# Shaping a minibinder for a DUF4944 protein

How can a small helical protein grip a surface where acidic and basic side chains mingle with nonpolar patches and exposed backbone? That is the problem posed by the strands and loops of this site on a DUF4944 domain-containing protein from Bacillales. All structures and outcomes here are computed predictions, and real binding may differ.

Target sequence: MKKKQYLKWVLLVLILGIGGYWYYSNNAIWGTSDNGMWKANYKKNSDETVGGWIGHIEQKSGGKVQIKEIRFTDNEKTLMKDGNFHEKRREDGEDRSVTKLDPFSTDFYLGNPPKKNHVYKLHITWEKKGHFQTDTFRLK

Starting binder: SLEEFLNKQLTAKQARELLKKYLKIAKELVEKHPKDKIIKKVLKALEFTMKEVRIEVSEDNDEAFVYSSTKYEIFKAAKKVEKFKEKNQ

Backbone model:
Amino acid sequence: MKKKQYLKWVLLVLILGIGGYWYYSNNAIWGTSDNGMWKANYKKNSDETVGGWIGHIEQKSGGKVQIKEIRFTDNEKTLMKDGNFHEKRREDGEDRSVTKLDPFSTDFYLGNPPKKNHVYKLHITWEKKGHFQTDTFRLK
Amino acid sequence: SLEEFLNKQLTAKQARELLKKYLKIAKELVEKHPKDKIIKKVLKALEFTMKEVRIEVSEDNDEAFVYSSTKYEIFKAAKKVEKFKEKNQ
């Protein structure tokens, strides 16, 4: 019957749409440090007018620390290095703060998507009670 | 151009130069469209971002990098200026 054929076609389009959505959602890269202290991702910017890719870093444990340096690398080549953070807000009423100091979180911005067969890592150097530590983890 | 910096950090000098360029364009567009709220909002964002660069890096330090989040704010405001200019020539 023509209605059953139409329904099968509609279901096929839905399955292809769901599959396409999962494919794009899985292009982001994600990571967690071995000690669970840090989580990060690097995702395509939802604002298509601006484009590019946005990284997000969150502290999940460990209490208040002072961030000394954050580096994002592609096969050991530094793409971004930030440090000496202050609390940062966008123009009033636009967005939430993009850098918070406790618990620490920040965003970073680059133009290109992650390349296949490249190793992307975050290197987070922080201080607590006069002691320095660097946590390094892969985003995959 | 903005594309030249897509995969690079911005030095403070580069950020100030980009912001000065787009501030000039945005001010001219506000003058031509005095009741348009979109371009006024973009001008305010550019002015705020210039103040943020001054907090991040002292005026006499051209070679230090601005925060990557500040690079995003520059790109976002700049793209809005370009889009507005293209649409309202």

Swapped residues always belong to the binder, and the partners they touch belong to the target.

## The Gly111 backbone and the loop around Arg90

What happens with Leu6 to Lys and Phe48 to Tyr? Leu6 in helix 1 rests against target Gly111 and shares a backbone hydrogen bond with it, while Phe48 in helix 3 lies along Arg89, Arg90 and Glu91. The pair is predicted to impair binding. Lys6 keeps only the backbone bond and Tyr48 just grazes the loop, so lost packing may be responsible.

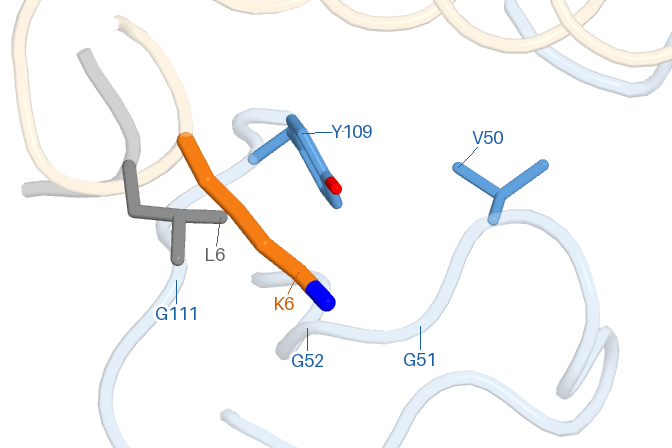
Leu6 to Lys near target Tyr109 and Gly111, with the old side chain gray, the new one orange and target residues blue. Throughout, dashed lines are the polar contacts of just the one model drawn; the text counts only contacts that most of the models share.

What does Glu73 to Lys do in helix 4, where the glutamate forms a salt bridge with target Arg90? The mutant is predicted to bind more weakly. Two positive charges now sit close together, probably turning attraction into repulsion.

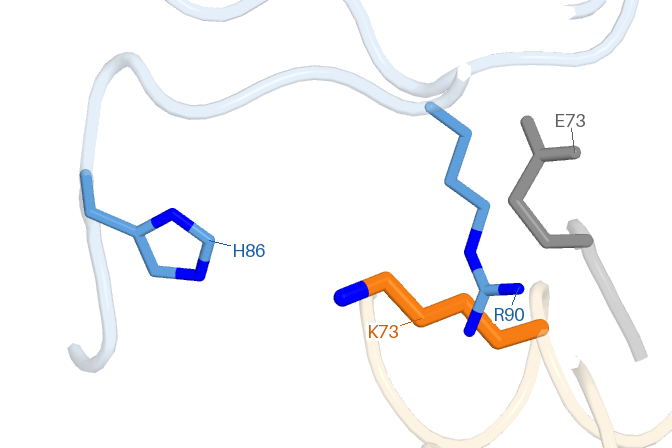
Glu73 to Lys, with target His86 and Arg90.

What if Glu73 to Lys comes with Ser69 to Tyr, replacing a helix 4 serine that hydrogen-bonds to target Lys88? The combination is predicted to be strongly deleterious. Tyr69 reaches Val98 and Asp107, but Lys73 has no stable partner and binder Phe48 leaves Arg89 and Arg90, suggesting a loosened hold on that loop.

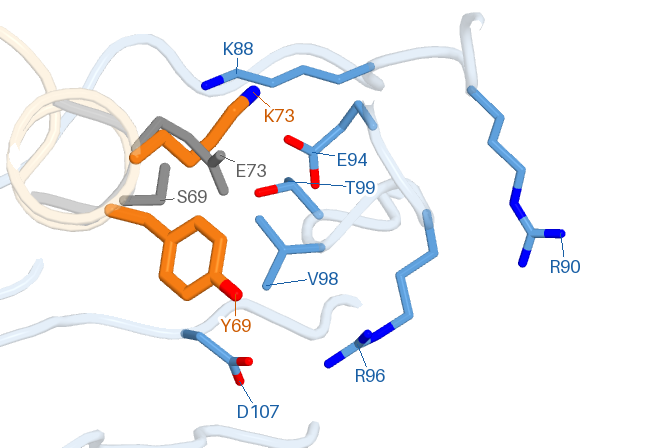
Ser69 to Tyr and Glu73 to Lys, with target Lys88, Arg90, Val98 and Asp107.

How do Leu6 to Glu, Lys41 to Thr and Glu56 to Asn fare? Leu6 touches target Gly111; in helix 3, Lys41 has no lasting contact and Glu56 pairs with Lys88. Binding is predicted to be much weaker. Glu6 retains only the backbone bond, while Thr41 and Asn56 merely brush Asp92 and His86. The missing salt bridge may contribute.

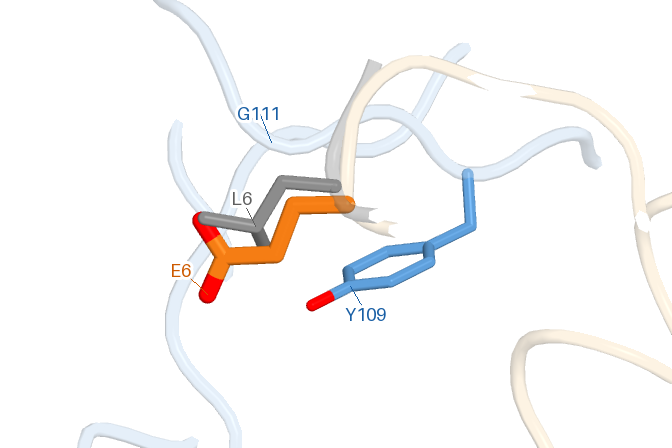
Leu6 to Glu beside target Tyr109 and Gly111.

What about Asn7 to Ser, Glu52 to Asn and Lys79 to Tyr? Loop residue Asn7 bonds to the backbone of target Asn112, Glu52 in helix 3 engages His86 and Lys88, and Lys79 in helix 4 skims Thr49 and Val50. These swaps are predicted to impair binding severely. The binder cannot be placed reliably, so contacts offer no explanation.

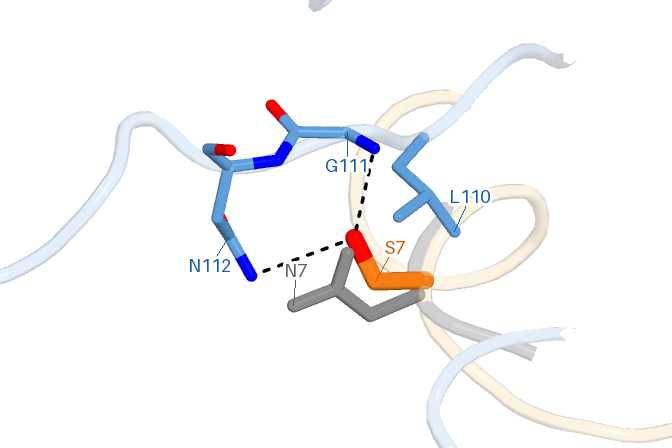
Asn7 to Ser, with target Leu110, Gly111 and Asn112.

What does Leu6 to Lys do alone at the Gly111 contact? It is predicted to be deleterious, leaving the starting design as the current lead. The backbone bond and packing both survive, so the contacts do not account for the decline.

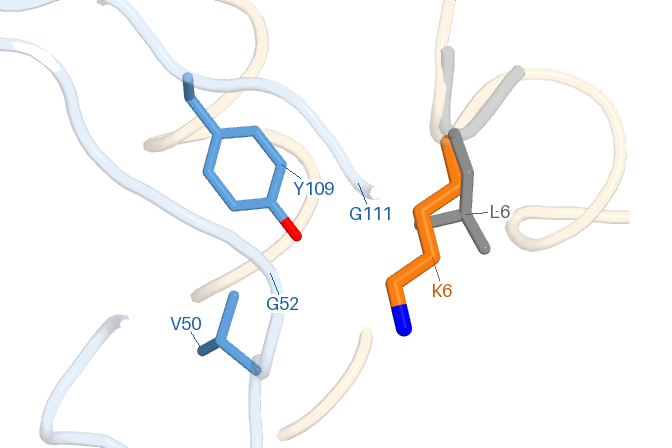
Leu6 to Lys, with target Val50, Tyr109 and Gly111.

## The stretch from Asp82 to Glu91 and nearby strands

How does the binder respond to Phe48 to Tyr, Tyr67 to Asn and Phe75 to Leu? Phe48 lies along target Arg89 through Glu91, loop residue Tyr67 contacts Asn84, Phe85 and His86, and Phe75 in helix 4 meets Tyr109. This mutant is predicted to bind more tightly and becomes the current lead. Tyr48 and Asn67 hydrogen-bond to the backbones of Arg89 and Gly83, while Leu75 makes little contact. Binder Ser68 also gains a bond to Asp82, and binder Lys76 a salt bridge to Asp47. These polar links may explain the gain, though no single swap can be credited.

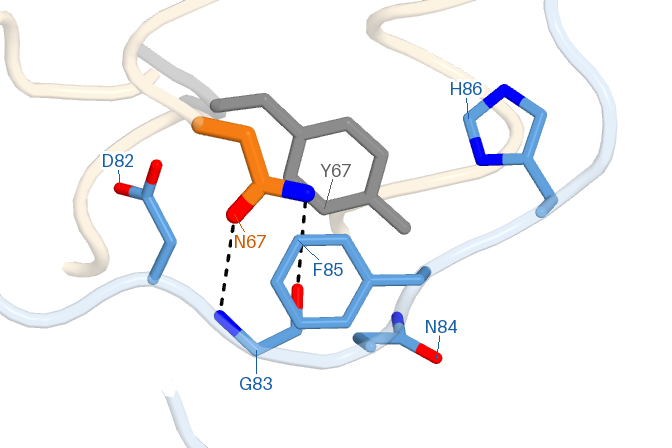
Tyr67 to Asn beside target Asp82 through His86.

Do Tyr48 to Trp and Lys79 to Tyr change anything? Tyr48 holds the backbone of target Arg89 and touches Glu91, while Lys79 leans on Thr49. The pair is predicted to be neutral and is not kept. Trp48 trades the hydrogen bond for contact with Lys88, perhaps an even exchange, and Tyr79 still meets Thr49.

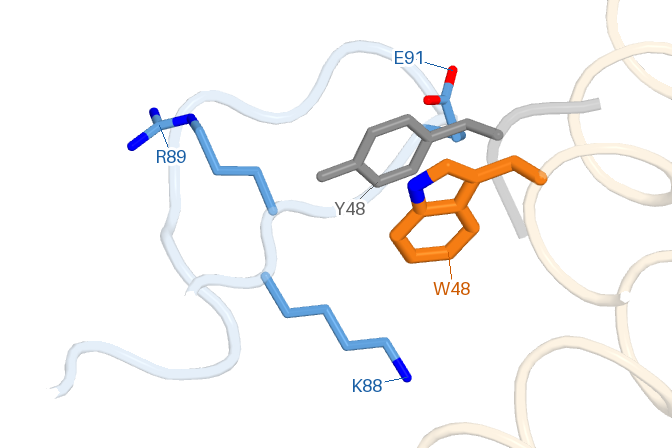
Tyr48 to Trp, with target Lys88, Arg89 and Glu91.

What follows from Gln9 to Asn, Glu56 to Leu and Glu73 to Phe? Loop residue Gln9 contacts target Met80 and Lys81, the Glu56 backbone bonds to Asn84, and Glu73 pairs with Arg90. A large loss of binding is predicted. Asn9 disengages, Leu56 scarcely reaches His86, and Phe73 lies against Arg90 and Ser97. The new packing apparently cannot replace the lost polar links.

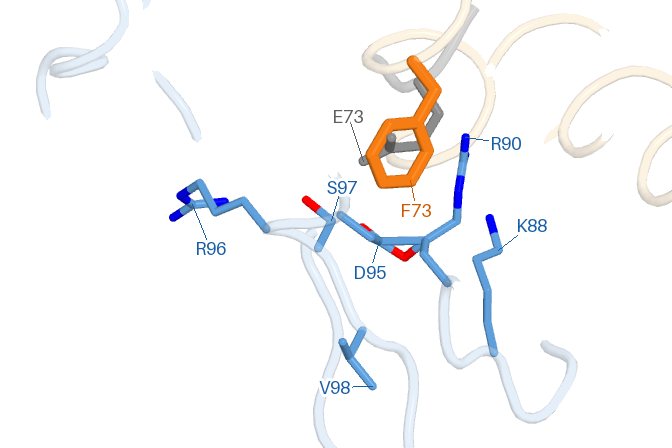
Glu73 to Phe near target Lys88, Arg90 and Ser97.

And Ser69 to Tyr by itself, replacing the hydrogen bond to target Lys88? The swap is predicted to be beneficial and joins the current lead. The binder shifts, with Tyr69 lying against Val98 and Asp107 and hydrogen-bonding to Arg90. The ring probably covers surface that serine cannot reach. The earlier mutant containing it also carried Lys73, on a different parent, which may have masked its value.

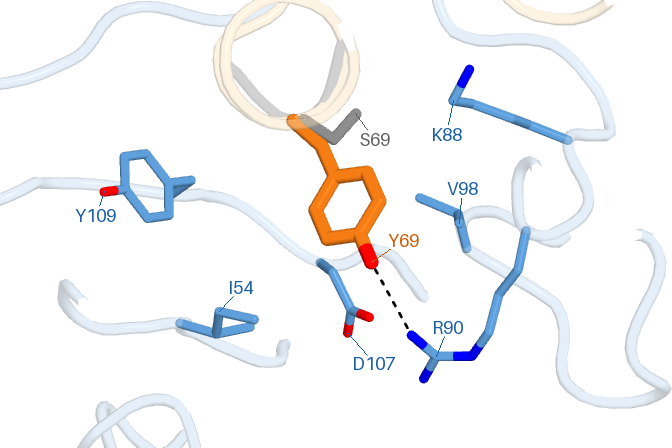
Ser69 to Tyr near target Arg90, Val98 and Asp107, with the old binder overlaid on the new pose.

## Helix 4 and its surroundings

What is the effect of Glu73 to Asn, now that the glutamate pairs with target Lys88 and sits beside Glu91? Predicted binding is essentially unchanged, and Glu73 stays. Asn73 only grazes Lys88, so losing an attraction and a repulsion together may cancel out.

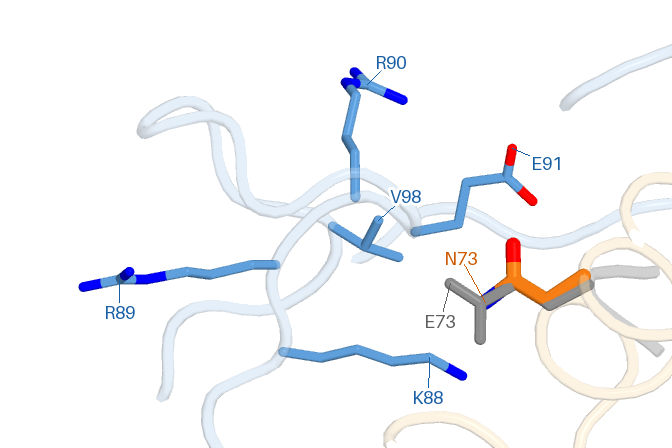
Glu73 to Asn, with target Lys88, Arg90 and Glu91.

How about Thr70 to Ile and Leu75 to Phe? Thr70 in helix 4 lightly touches target Lys88, and Leu75 rests on Val50. The mutant is predicted to bind far more weakly. Ile70 finds no partner, Phe75 meets Tyr109, and the binder moves, breaking the bond from its Glu52 to His86. The changed helix face may seat the rest of the binder less well.

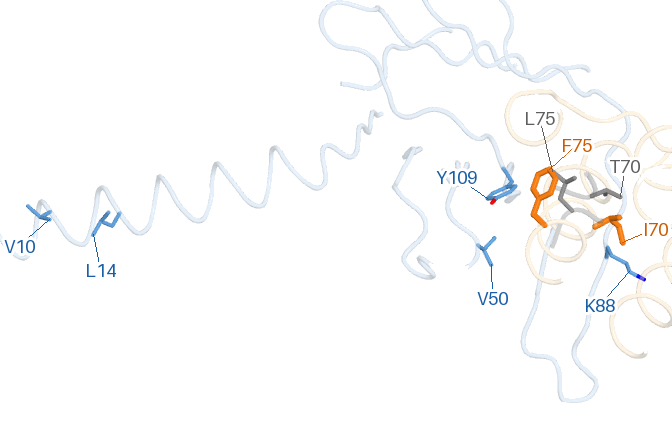
Leu75 to Phe and Thr70 to Ile, with target Val50, Lys88 and Tyr109.

Does Lys21 to Leu matter, at a helix 2 position with no stable target contact? It is predicted to be neutral and is left out. Leucine makes no lasting contact either, which likely explains the result.

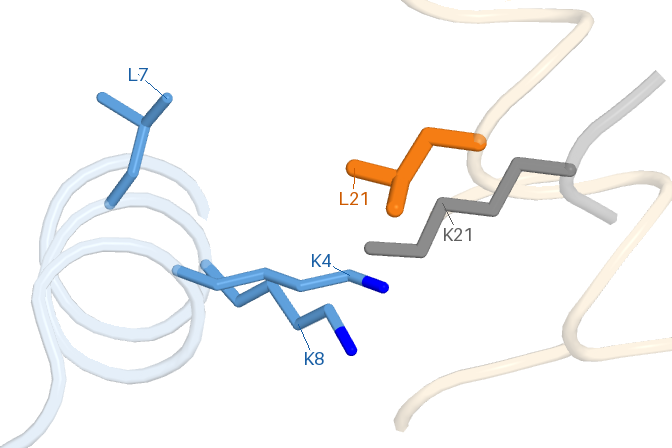
Lys21 to Leu, with target Lys4, Leu7 and Lys8.

What comes of Asn67 to His, Tyr72 to Asn and Glu86 to Met? Asn67 contacts target Asp82 and Gly83. In helix 4, Tyr72 bonds to Asn45 and nestles among Val50, Ile54 and Tyr109, while Glu86 has no partner. The set is predicted to be highly deleterious. His67 preserves the old contacts and Met86 stays free, but Asn72 retains only Tyr109 and the binder shifts. Removing the ring from that nonpolar patch is the likeliest cause, though it is not tested alone.

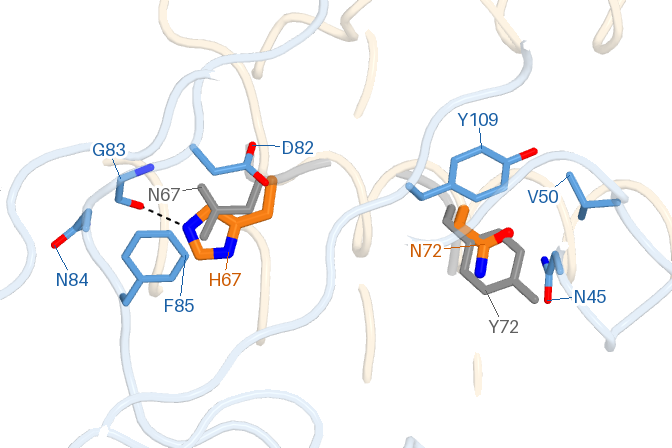
Tyr72 to Asn and Asn67 to His, with target Asn45, Val50, Asp82 and Tyr109.

## Asp82 and the edges of the site

Where do Glu17 to Asp, Glu52 to His and Asn67 to Arg lead? Glu17 in helix 2 is unengaged, Glu52 bonds to target His86 and Lys88, and Asn67 meets Asp82 and Gly83. The predicted effect is neutral, so none is adopted. Asp17 bonds to target Tyr6, His52 keeps both partners without the salt bridge, and Arg67 pairs with Asp82 while bonding to Thr99, Thr106 and Asp107. The cost of stripping water from these polar groups may offset the added bonds.

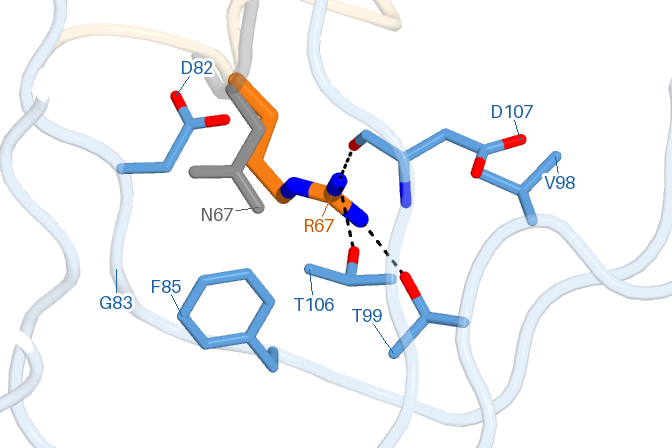
Asn67 to Arg, with target Asp82, Thr99, Thr106 and Asp107.

What do Glu3 to Ser, Ser68 to Glu and Lys79 to Arg bring? Glu3 in helix 1 touches target Asn112, Ser68 in helix 4 hydrogen-bonds to Asp82 and the Tyr109 backbone, and Lys79 bonds to Thr49. They are predicted to impair binding greatly. Ser3 loses contact, Glu68 touches only Met80, and Arg79 meets Thr49 without the bond. A longer, negative side chain probably fits poorly beside Asp82, although all three swaps may contribute.

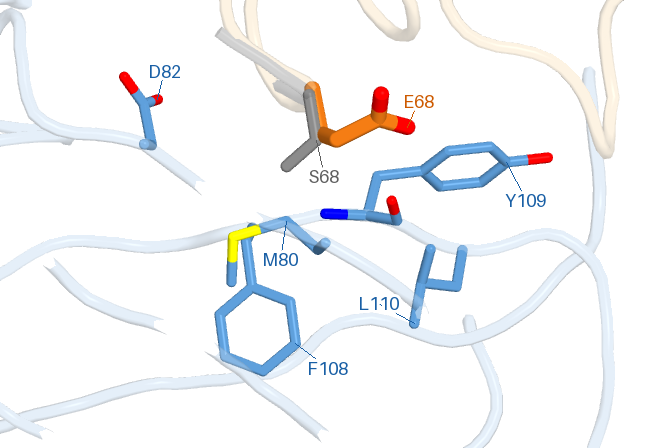
Ser68 to Glu, with target Met80, Asp82 and Tyr109.

How does Glu82 to Val fare, at a helix 4 position with no target partner? The swap is predicted to be neutral and is not retained. Valine also stays off the interface, presumably leaving little to change.

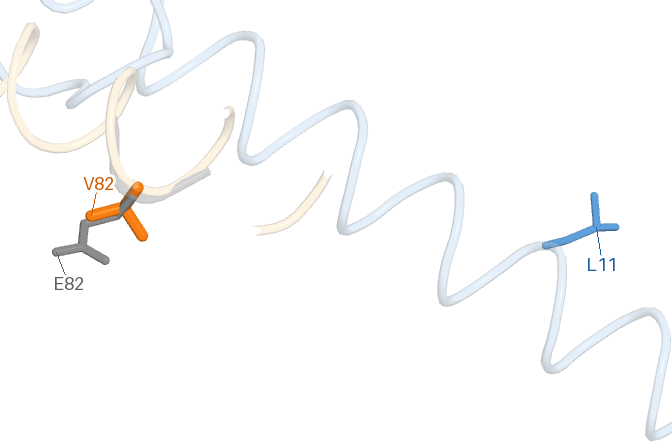
Glu82 to Val, with target Leu11.

What about Asn67 to Asp, where the asparagine touches target Asp82 and bonds to the Gly83 backbone? Weaker binding is predicted. Asp67 gains a salt bridge to Lys88 but loses the backbone bond. Its carboxylate cannot donate a hydrogen bond and may also repel Asp82.

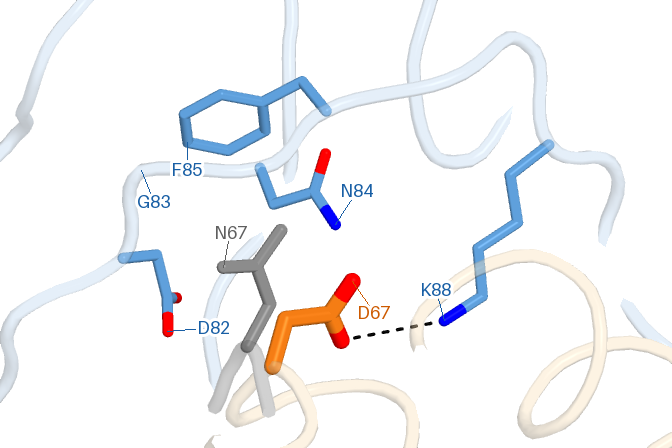
Asn67 to Asp, with target Asp82, Gly83 and Lys88.

What happens when Leu6 to Lys accompanies Ser58 to Pro? Leu6 rests on target Gly111, and loop residue Ser58 has no stable contact. The pair is predicted to improve binding and enters the current lead. Lys6 hydrogen-bonds to the backbones of both Val50 and Gly111, while Pro58 stays clear of the target. The shifted pose may let lysine reach Val50 as it could not before, or proline may stiffen its loop; the two effects cannot be separated.

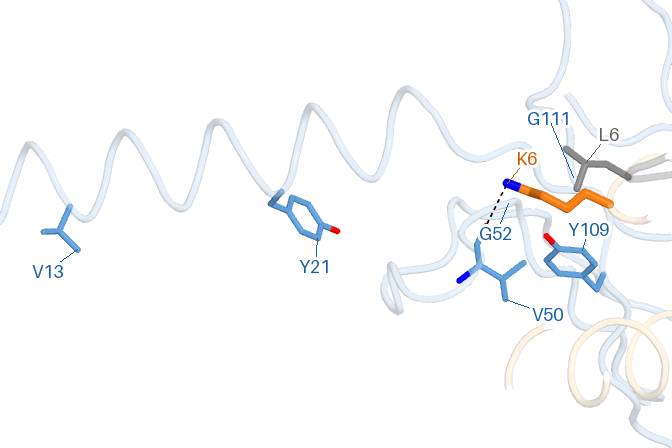
Leu6 to Lys among target Val50, Gly52, Tyr109 and Gly111.

## The whole interface

The best design carries Leu6 to Lys, Phe48 to Tyr, Ser58 to Pro, Tyr67 to Asn, Ser69 to Tyr and Phe75 to Leu. It is predicted to bind far more tightly than the start, with a confidently modelled interface.

Final binder: SLEEFKNKQLTAKQARELLKKYLKIAKELVEKHPKDKIIKKVLKALEYTMKEVRIEVPEDNDEAFVNSYTKYEILKAAKKVEKFKEKNQ

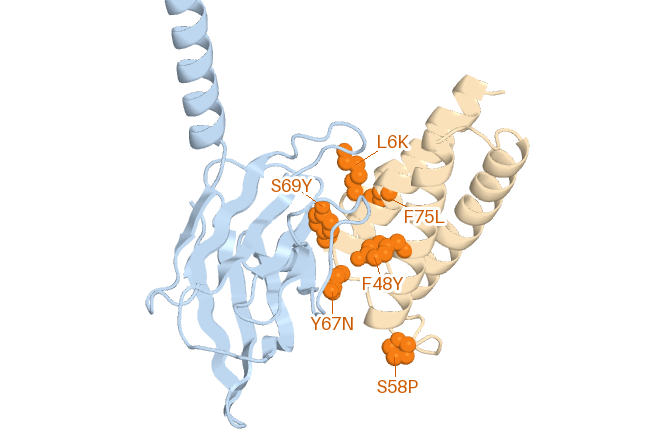
The final complex, with the target pale blue, the binder pale orange and side chains that differ from the start as orange spheres.

The predictions favor an interface built on binder helix 4: a small hydrogen-bonding residue at 68 beside target Asp82, a tyrosine at 69 over Val98 and Asp107, and another at 72 against Val50, Ile54 and Tyr109. Around this core they favor hydrogen-bond donors that reach the target backbone, as binder Lys6, Tyr48 and Asn67 do, and a polar residue at 52 to engage target His86. Several of these preferences rest on combined swaps, and lysine at 6 is unfavorable in the starting design.

They disfavor a positive charge at binder position 73 near the target's basic loop, and an acid at 67, or probably 68, near target Asp82. Mutants that remove the ring at 72, or enlarge 70 and 75 together, are predicted to bind much more weakly, while lone swaps away from the interface make little difference.